Q: How can a small helical binder grip a surface rich in lysine and arginine, with nonpolar patches between the charges? The target is a ribonuclease P protein component from Vagococcus lutrae.

Target: MKKKFRIKQEKEFREIMQLKNSFANRHLIIYIRHHNQYHHPRVGLSVGKKLGNAVKRNQVKRYLRQAMQGVFAELPPDIDIILIARPQAANLSYYEMEKNLHHVLRLADIWKDKQ

Starting binder: EDELSPEEIEAMANFYLEVHGPKSRRVRRAYDAFWREVERIEDNPDLTEPEKTARVAEAFDAFLRAIEQ

Predicted starting complex, target first:
């Protein structure tokens, strides 16, 4: 995922979470802000020490970045998403992570399963 | 306008580490101290949930001060 598509400023990260427009399953939480000024999707990622050691956290980050890139073109063009991995996501395979990402995006009505 | 929950505050700290940690030893050290304080607060059986929330917010304020110098 290109760096321009990443949320980089802590002020924006806080502002998006403070909107409380959130959706969650057992493994993932997302916070959403519509109508950003950038006119392309942006993604911020959070994986904390409760999930595991640095190796595990980096693996989870890699899985989530790859899964998010796979849906990027189908996201609303002006959406900001903060994606938080809950500790229970530590041992998910890539496939399970992707399914959980699709599920939480569907809860937010910004993803549709293909028929 | 709502206050951030402890989970949201932890997510904020994780975000600081993601963005700044690779290039700042100060941020990495401050994050380690924050995480240890949060663990101590959450593992304390004598604290109510509102007390834990207040203390996590204080720990985050200390974290922010530490990374600003």
């Amino acid at each position: 995922m290109k760096k321009k598509f990443r949320i980089k400023q802590e002020k924006e990260f806080r502002e998006i979470m403070q909107l409380k427009n959130s959706f969650a399953n057992r493994h993932l939480i997302i916070y959403i802000r519509h109508h950003n000024q950038y006119h392309h999707p942006r993604v911020g990622l959070s994986v904390g020490k409760k999930l595991g050691n640095a190796v595990k956290r980096n693996q989870v980050k890699r899985y989530l970045r790859q899964a998010m890139q796979g849906v990027f073109a189908e996201l609303p063009p002006d959406i900001d998403i903060i994606l938080i991995a809950r500790p229970q996501a530590a041992n998910l395979s890539y496939y399970e992570m992707e399914k959980n990402l699709h599920h939480v995006l569907r809860l937010a009505d910004i993803w549709k399963d293909k028929q | 306008e709502d206050e951030l929950s402890p989970e949201e505050i932890e997510a904020m700290a994780n975000f600081y580490l993601e963005v700044h940690g690779p290039k700042s030893r100060r941020v990495r050290r401050a994050y380690d101290a924050f995480w240890r304080e949060v663990e101590r607060i959450e593992d304390n059986p004598d604290l109510t949930e509102p007390e834990k929330t207040a203390r996590v917010a204080e720990a985050f304020d200390a974290f922010l001060r530490a990374i600003e110098q």

A: It has to complement the charges while fitting against the patches. All structures and binding effects here are computed estimates that only experiments could confirm. Each mutant carries swaps in the binder and is compared with the baseline, the best design so far.

Q: Take L4->F and H20->R. L4 rests on target R14, M17 and Q18, and H20 grazes target E10. Is this mutant predicted to be a poorer binder than the start?

A: No, it is predicted to bind better and becomes the baseline. F4 also reaches target K20, and R20 forms a salt bridge with target E10. Broader coverage, the new charge pair or both could explain it.

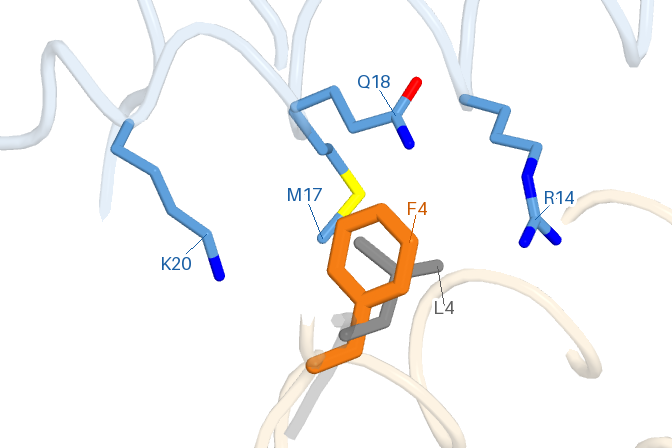
L4->F beside target R14, M17, Q18 and K20, with the old side chain gray, the new orange and target residues blue. Only one of the repeated predictions is pictured each time, with dashes for its possible hydrogen bonds; some don't hold up in repeat predictions, and the text doesn't count them.

Q: E8->L comes with R20->Y. E8 lies against target M17, pairs with target K20 and hydrogen-bonds to target Y31; R20 pairs with target E10. A weaker or stronger partner in the model?

A: Far weaker, it appears, with no reliably modelled complex. Removing two salt bridges is a plausible cause.

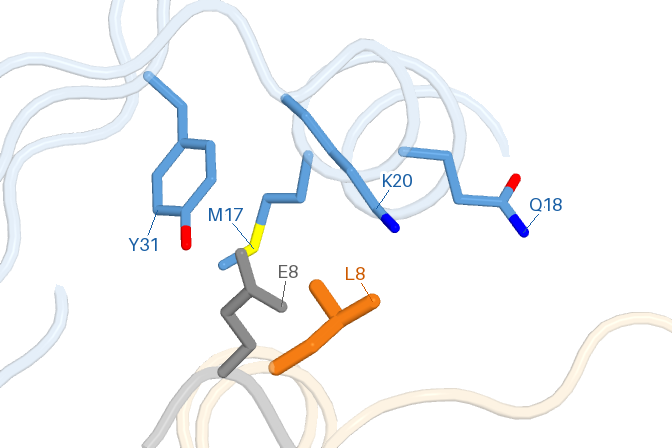
E8->L with target M17, Q18, K20 and Y31.

Q: Suppose R20->Y, again replacing the partner of target E10, comes with D2->L, where D2 skims target Q18. Would predicted binding be weaker or stronger?

A: Weaker, most likely. L2 grazes target R14, and Y20 hydrogen-bonds to target E10, perhaps a poor substitute for a charge pair. This milder loss suggests E8->L contributed to the previous one.

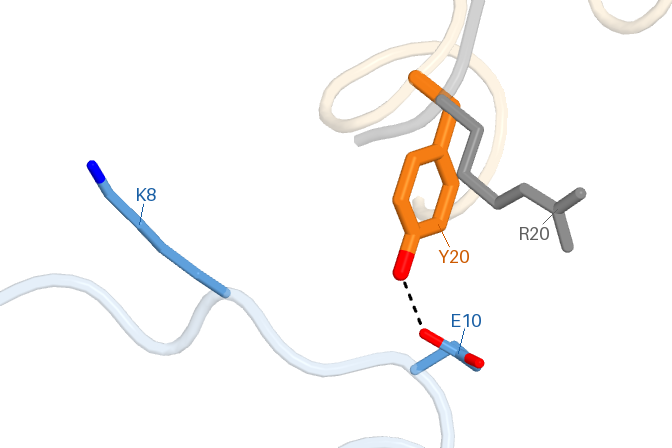
R20->Y with target K8 and E10.

Q: E7 touches target I29 and pairs with target R86, while binder Y31 leans on target K49. True or false: E7->D with Y31->S changes computed binding very little.

A: True, so the baseline stays. D7 only brushes target K50 and S31 has no lasting contact, suggesting the old contacts are dispensable.

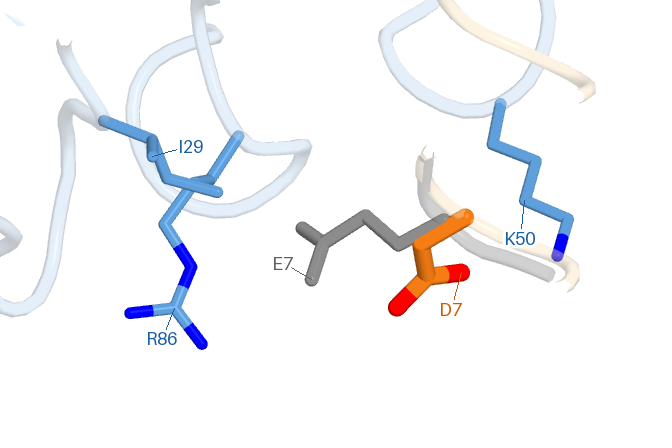
E7->D with target I29, K50 and R86.

Q: V19 grazes target K8 and E10, and R25 makes no lasting contact. If the baseline acquires V19->L and R25->P, which way does modelled binding move?

A: Upward, most likely, and both are kept. L19 settles against target K8, Q9 and E10, presumably through its longer reach. P25 stays off the target but might steady the start of the second helix.

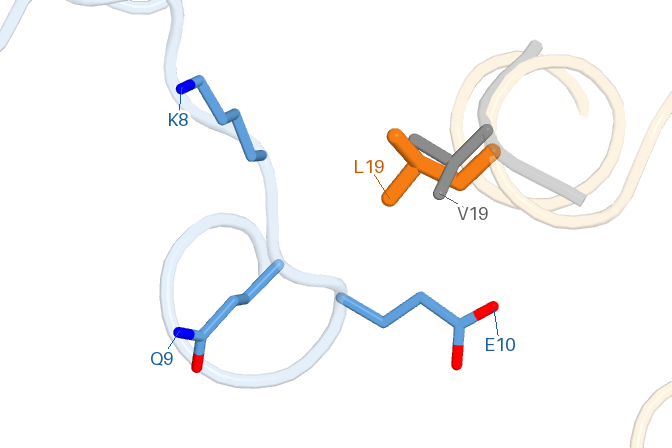
V19->L with target K8, Q9 and E10.

Q: L19->M alters that new contact, and E42->Y replaces a salt-bridge partner of target K50. Better, worse or the same?

A: Worse, by prediction. M19 loses target Q9, and Y42 holds nothing steadily. Either looser packing or the missing charge could be responsible.

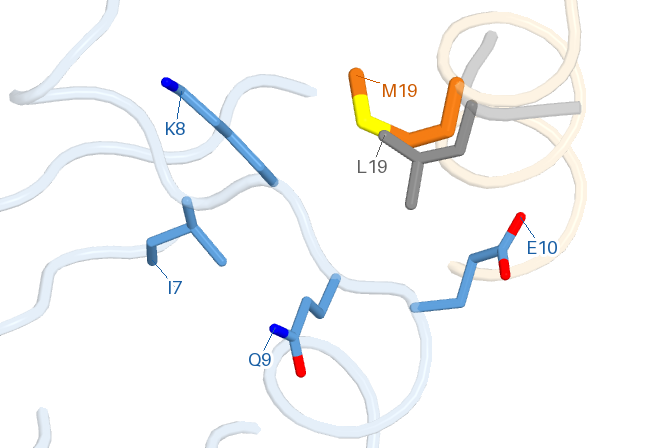
L19->M with target I7, K8, Q9 and E10.

Q: E18 forms a salt bridge with target K61. Is the E18->D mutant expected to be a poorer binder?

A: No, a better one in the model, and it becomes the baseline. D18 keeps the bridge. A shorter acid may give up less flexibility on binding, though the contacts don't establish that.

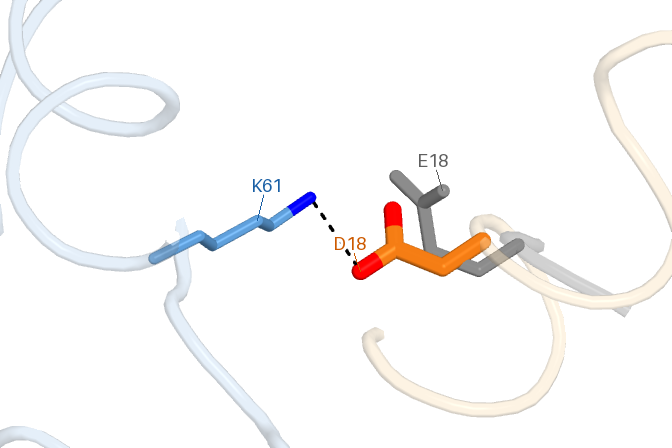
E18->D with target K61.

Q: Consider D2->E, D18->H, R20->F and L64->Y. D2 has a backbone hydrogen bond with target Q18, D18 and R20 pair with target K61 and E10, and L64 skims target R14. Is the mutant predicted to be a weaker or stronger partner?

A: Much weaker, it appears, and its placement is uncertain. Losing both charge pairs may matter, but four swaps prevent singling one out.

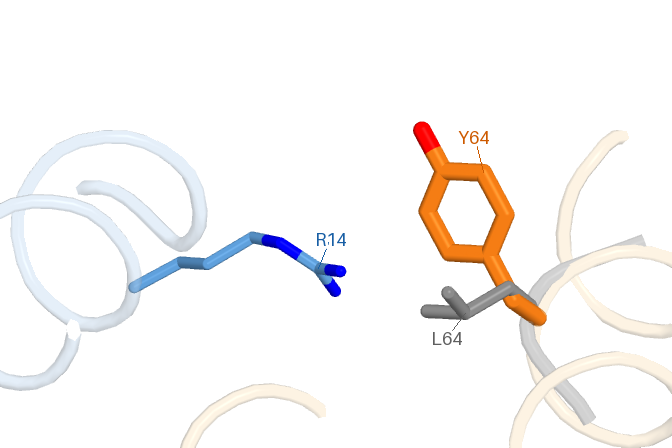
L64->Y near target R14, with the mutant laid onto the earlier design's pose.

Q: What about E3->R, F4->H, N14->Q and Y31->I? E3 has a backbone hydrogen bond with target K20, F4 covers target R14, M17 and Q18, N14 meets target G48, and binder Y31 meets target K49. Would computed binding be weaker or stronger?

A: Far weaker, most likely, with no dependable binding arrangement. Added positive charge near target K20 and a more polar ring at position 4 are both suspects.

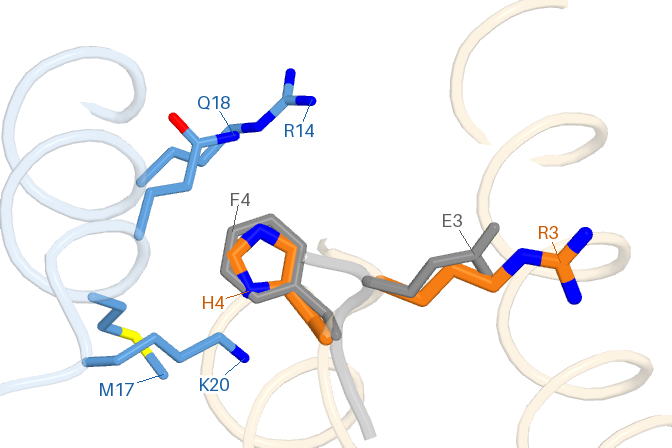
F4->H and E3->R with target R14, M17, Q18 and K20.

Q: E3->P and N14->A replace those same neighbors of target K20 and G48. True or false: modelled binding changes very little.

A: False; predicted binding improves, and both carry forward. P3 retains the backbone bond, while A14 lightly touches target S46, V47 and G48. Proline may stiffen the loop, and alanine may favor the helix while fitting close to the target.

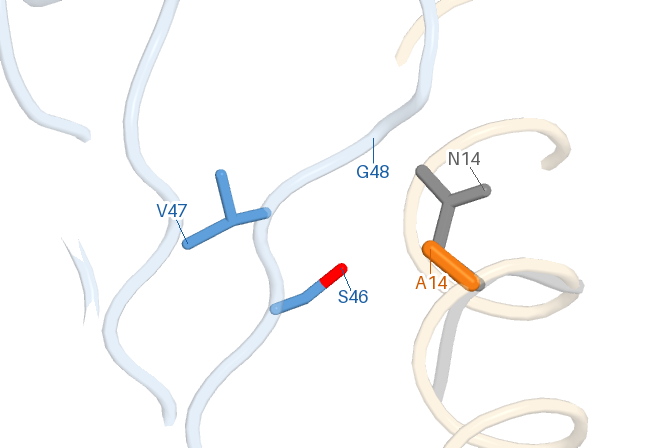
N14->A with target S46, V47 and G48.

Q: E7 and binder E10 pair with target R86 and K50, A11 sits against target S46 and I84, and Y16 against target E10. With E7->Q, E10->Y, A11->V and Y16->H, where does predicted binding go?

A: Sharply downward, most likely, and the model cannot place the binder with confidence. Two acids disappear and valine may crowd position 11, but their effects are inseparable.

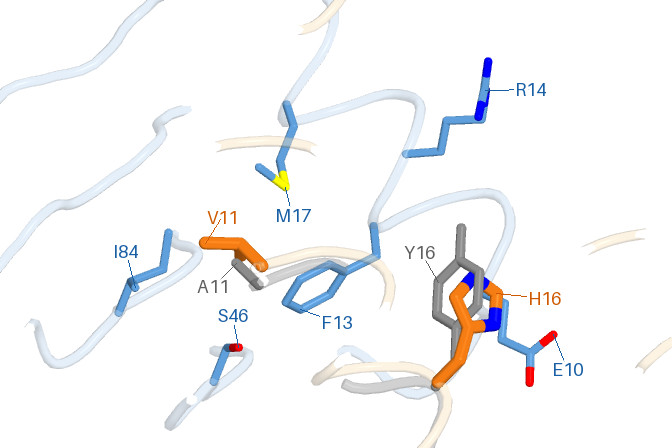
A11->V and Y16->H with target E10, F13, R14, M17, S46 and I84.

Q: P6->V, A13->V, S24->Q and E68->N all replace residues without lasting target contact. Better, worse or the same?

A: Better, by prediction, and all four join the baseline. None of the new residues engages the target steadily either, so the contacts offer little explanation. The effect may run through the binder's own fold.

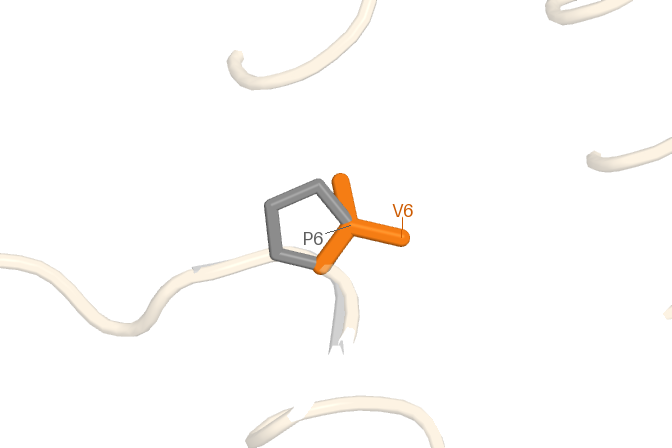
P6->V, with no target residue close enough to draw.

Q: E8 engages target M17, K20 and Y31. A11 touches target I84 and has a backbone hydrogen bond with target S46. Is a mutant with E8->V and A11->L expected to be a poorer binder?

A: Yes, far poorer in the prediction. V8 keeps only target M17, L11 presses against target S46 as well as I84, and the binder's first three residues lose their earlier contacts. Lost polar anchoring, crowding or both probably outweigh the added nonpolar surface.

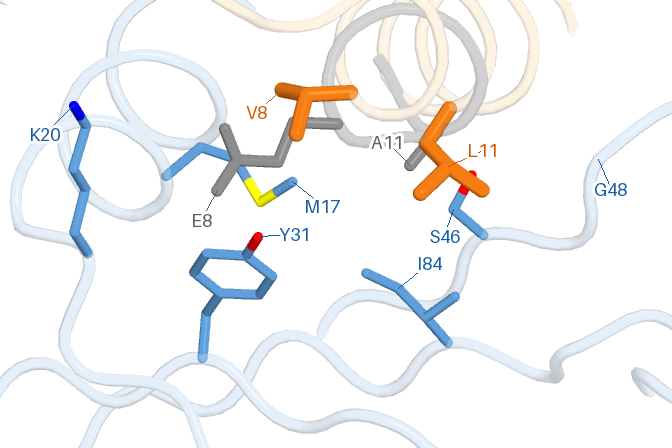
A11->L and E8->V with target M17, K20, Y31, S46, G48 and I84.

Q: S5 skims target K20, and E7 meets target I29 and R86. Are S5->T and E7->Q predicted to make a weaker or stronger partner?

A: Apparently neither, so the baseline stands. T5 still skims target K20, and Q7 keeps target I29 without the salt bridge. Again, that bridge looks optional.

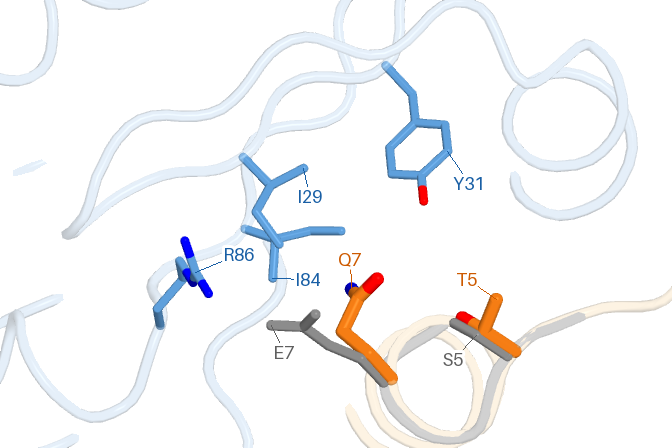
E7->Q and S5->T with target I29, Y31, I84 and R86.

Q: A14 lightly touches target S46, V47 and G48, and binder Y31 now just grazes target K49. With A14->G and Y31->E, would predicted binding be weaker or stronger?

A: Weaker, most likely. G14 brushes only target S46, E31 forms no salt bridge with target K49, and binder W35 leaves target K50. Glycine may loosen the helix, though neither swap is isolated.

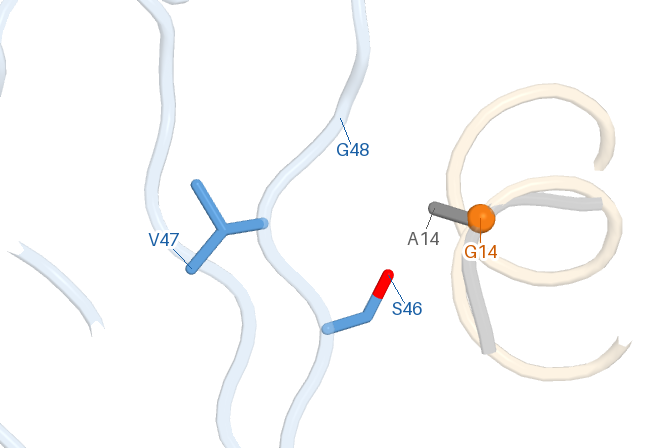
A14->G with target S46, V47 and G48.

Q: E8 and binder E10 pair with target K20 and K50. True or false: E8->L with E10->I changes predicted binding very little.

A: False; computed binding deteriorates greatly, leaving no trustworthy complex. Nonpolar side chains presumably cannot satisfy those lysines or hydrogen-bond to target Y31.

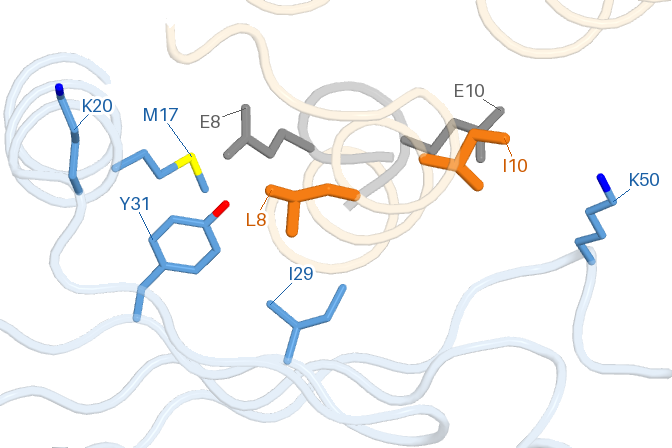
E8->L and E10->I with target M17, K20, I29, Y31 and K50.

Q: E1 touches target Q18, binder E10 pairs with target K50, M12 lies on target F13 and R14, and D18 pairs with target K61. With E1->R, E10->D, M12->F and D18->I, which way does modelled binding move?

A: Downward, most likely. R1 and I18 only graze their old partners, D10 hydrogen-bonds to the backbone of target K49 and K50, and F12 shifts onto target E10, R14 and M17. The new contacts may not repay two lost salt bridges.

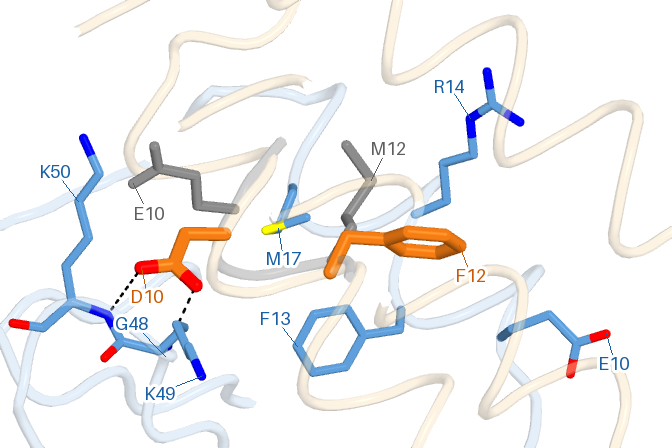
M12->F and E10->D with target E10, F13, R14, M17, G48, K49 and K50.

Q: Which design comes out best overall?

A: The baseline combining E3->P, L4->F, P6->V, A13->V, N14->A, E18->D, V19->L, H20->R, S24->Q, R25->P and E68->N. It is predicted to bind far better than the start, with a confidently modelled interface.

Final binder: EDPFSVEEIEAMVAFYLDLRGPKQPRVRRAYDAFWREVERIEDNPDLTEPEKTARVAEAFDAFLRAINQ

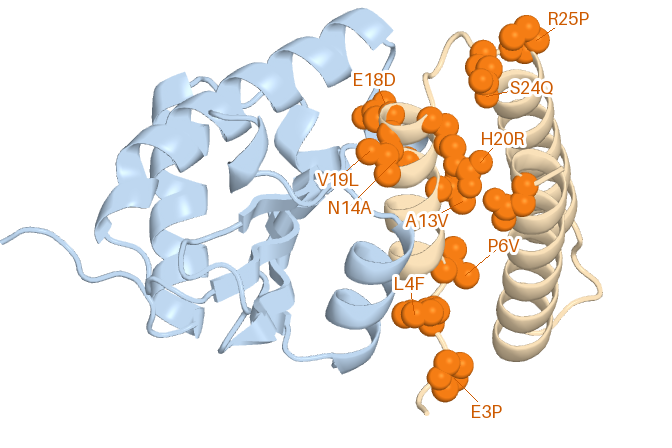
The whole final complex, with the target pale blue, the binder pale orange and side chains that differ from the start as orange spheres.

Q: What does this target want from a binder?

A: The predictions favor a first helix with well-placed charges: glutamates at binder positions 8 and 10 for target K20 and K50, aspartate at 18 for target K61, and arginine at 20 for target E10. Binder E42 also pairs with target K50, while the charge at 7 appears expendable.

Around these, they favor phenylalanine at 4 over target R14, M17 and Q18, leucine at 19 along target K8 to E10, and alanines at 11 and 14 near target S46. Binder M12, F15, Y16 and W35 supply further packing.

They disfavor nonpolar replacements for the key acids, aromatics at 20, bulk at 11 and glycine at 14. Those warnings all come from combined swaps; only the preference for aspartate over glutamate at 18 rests on a single change.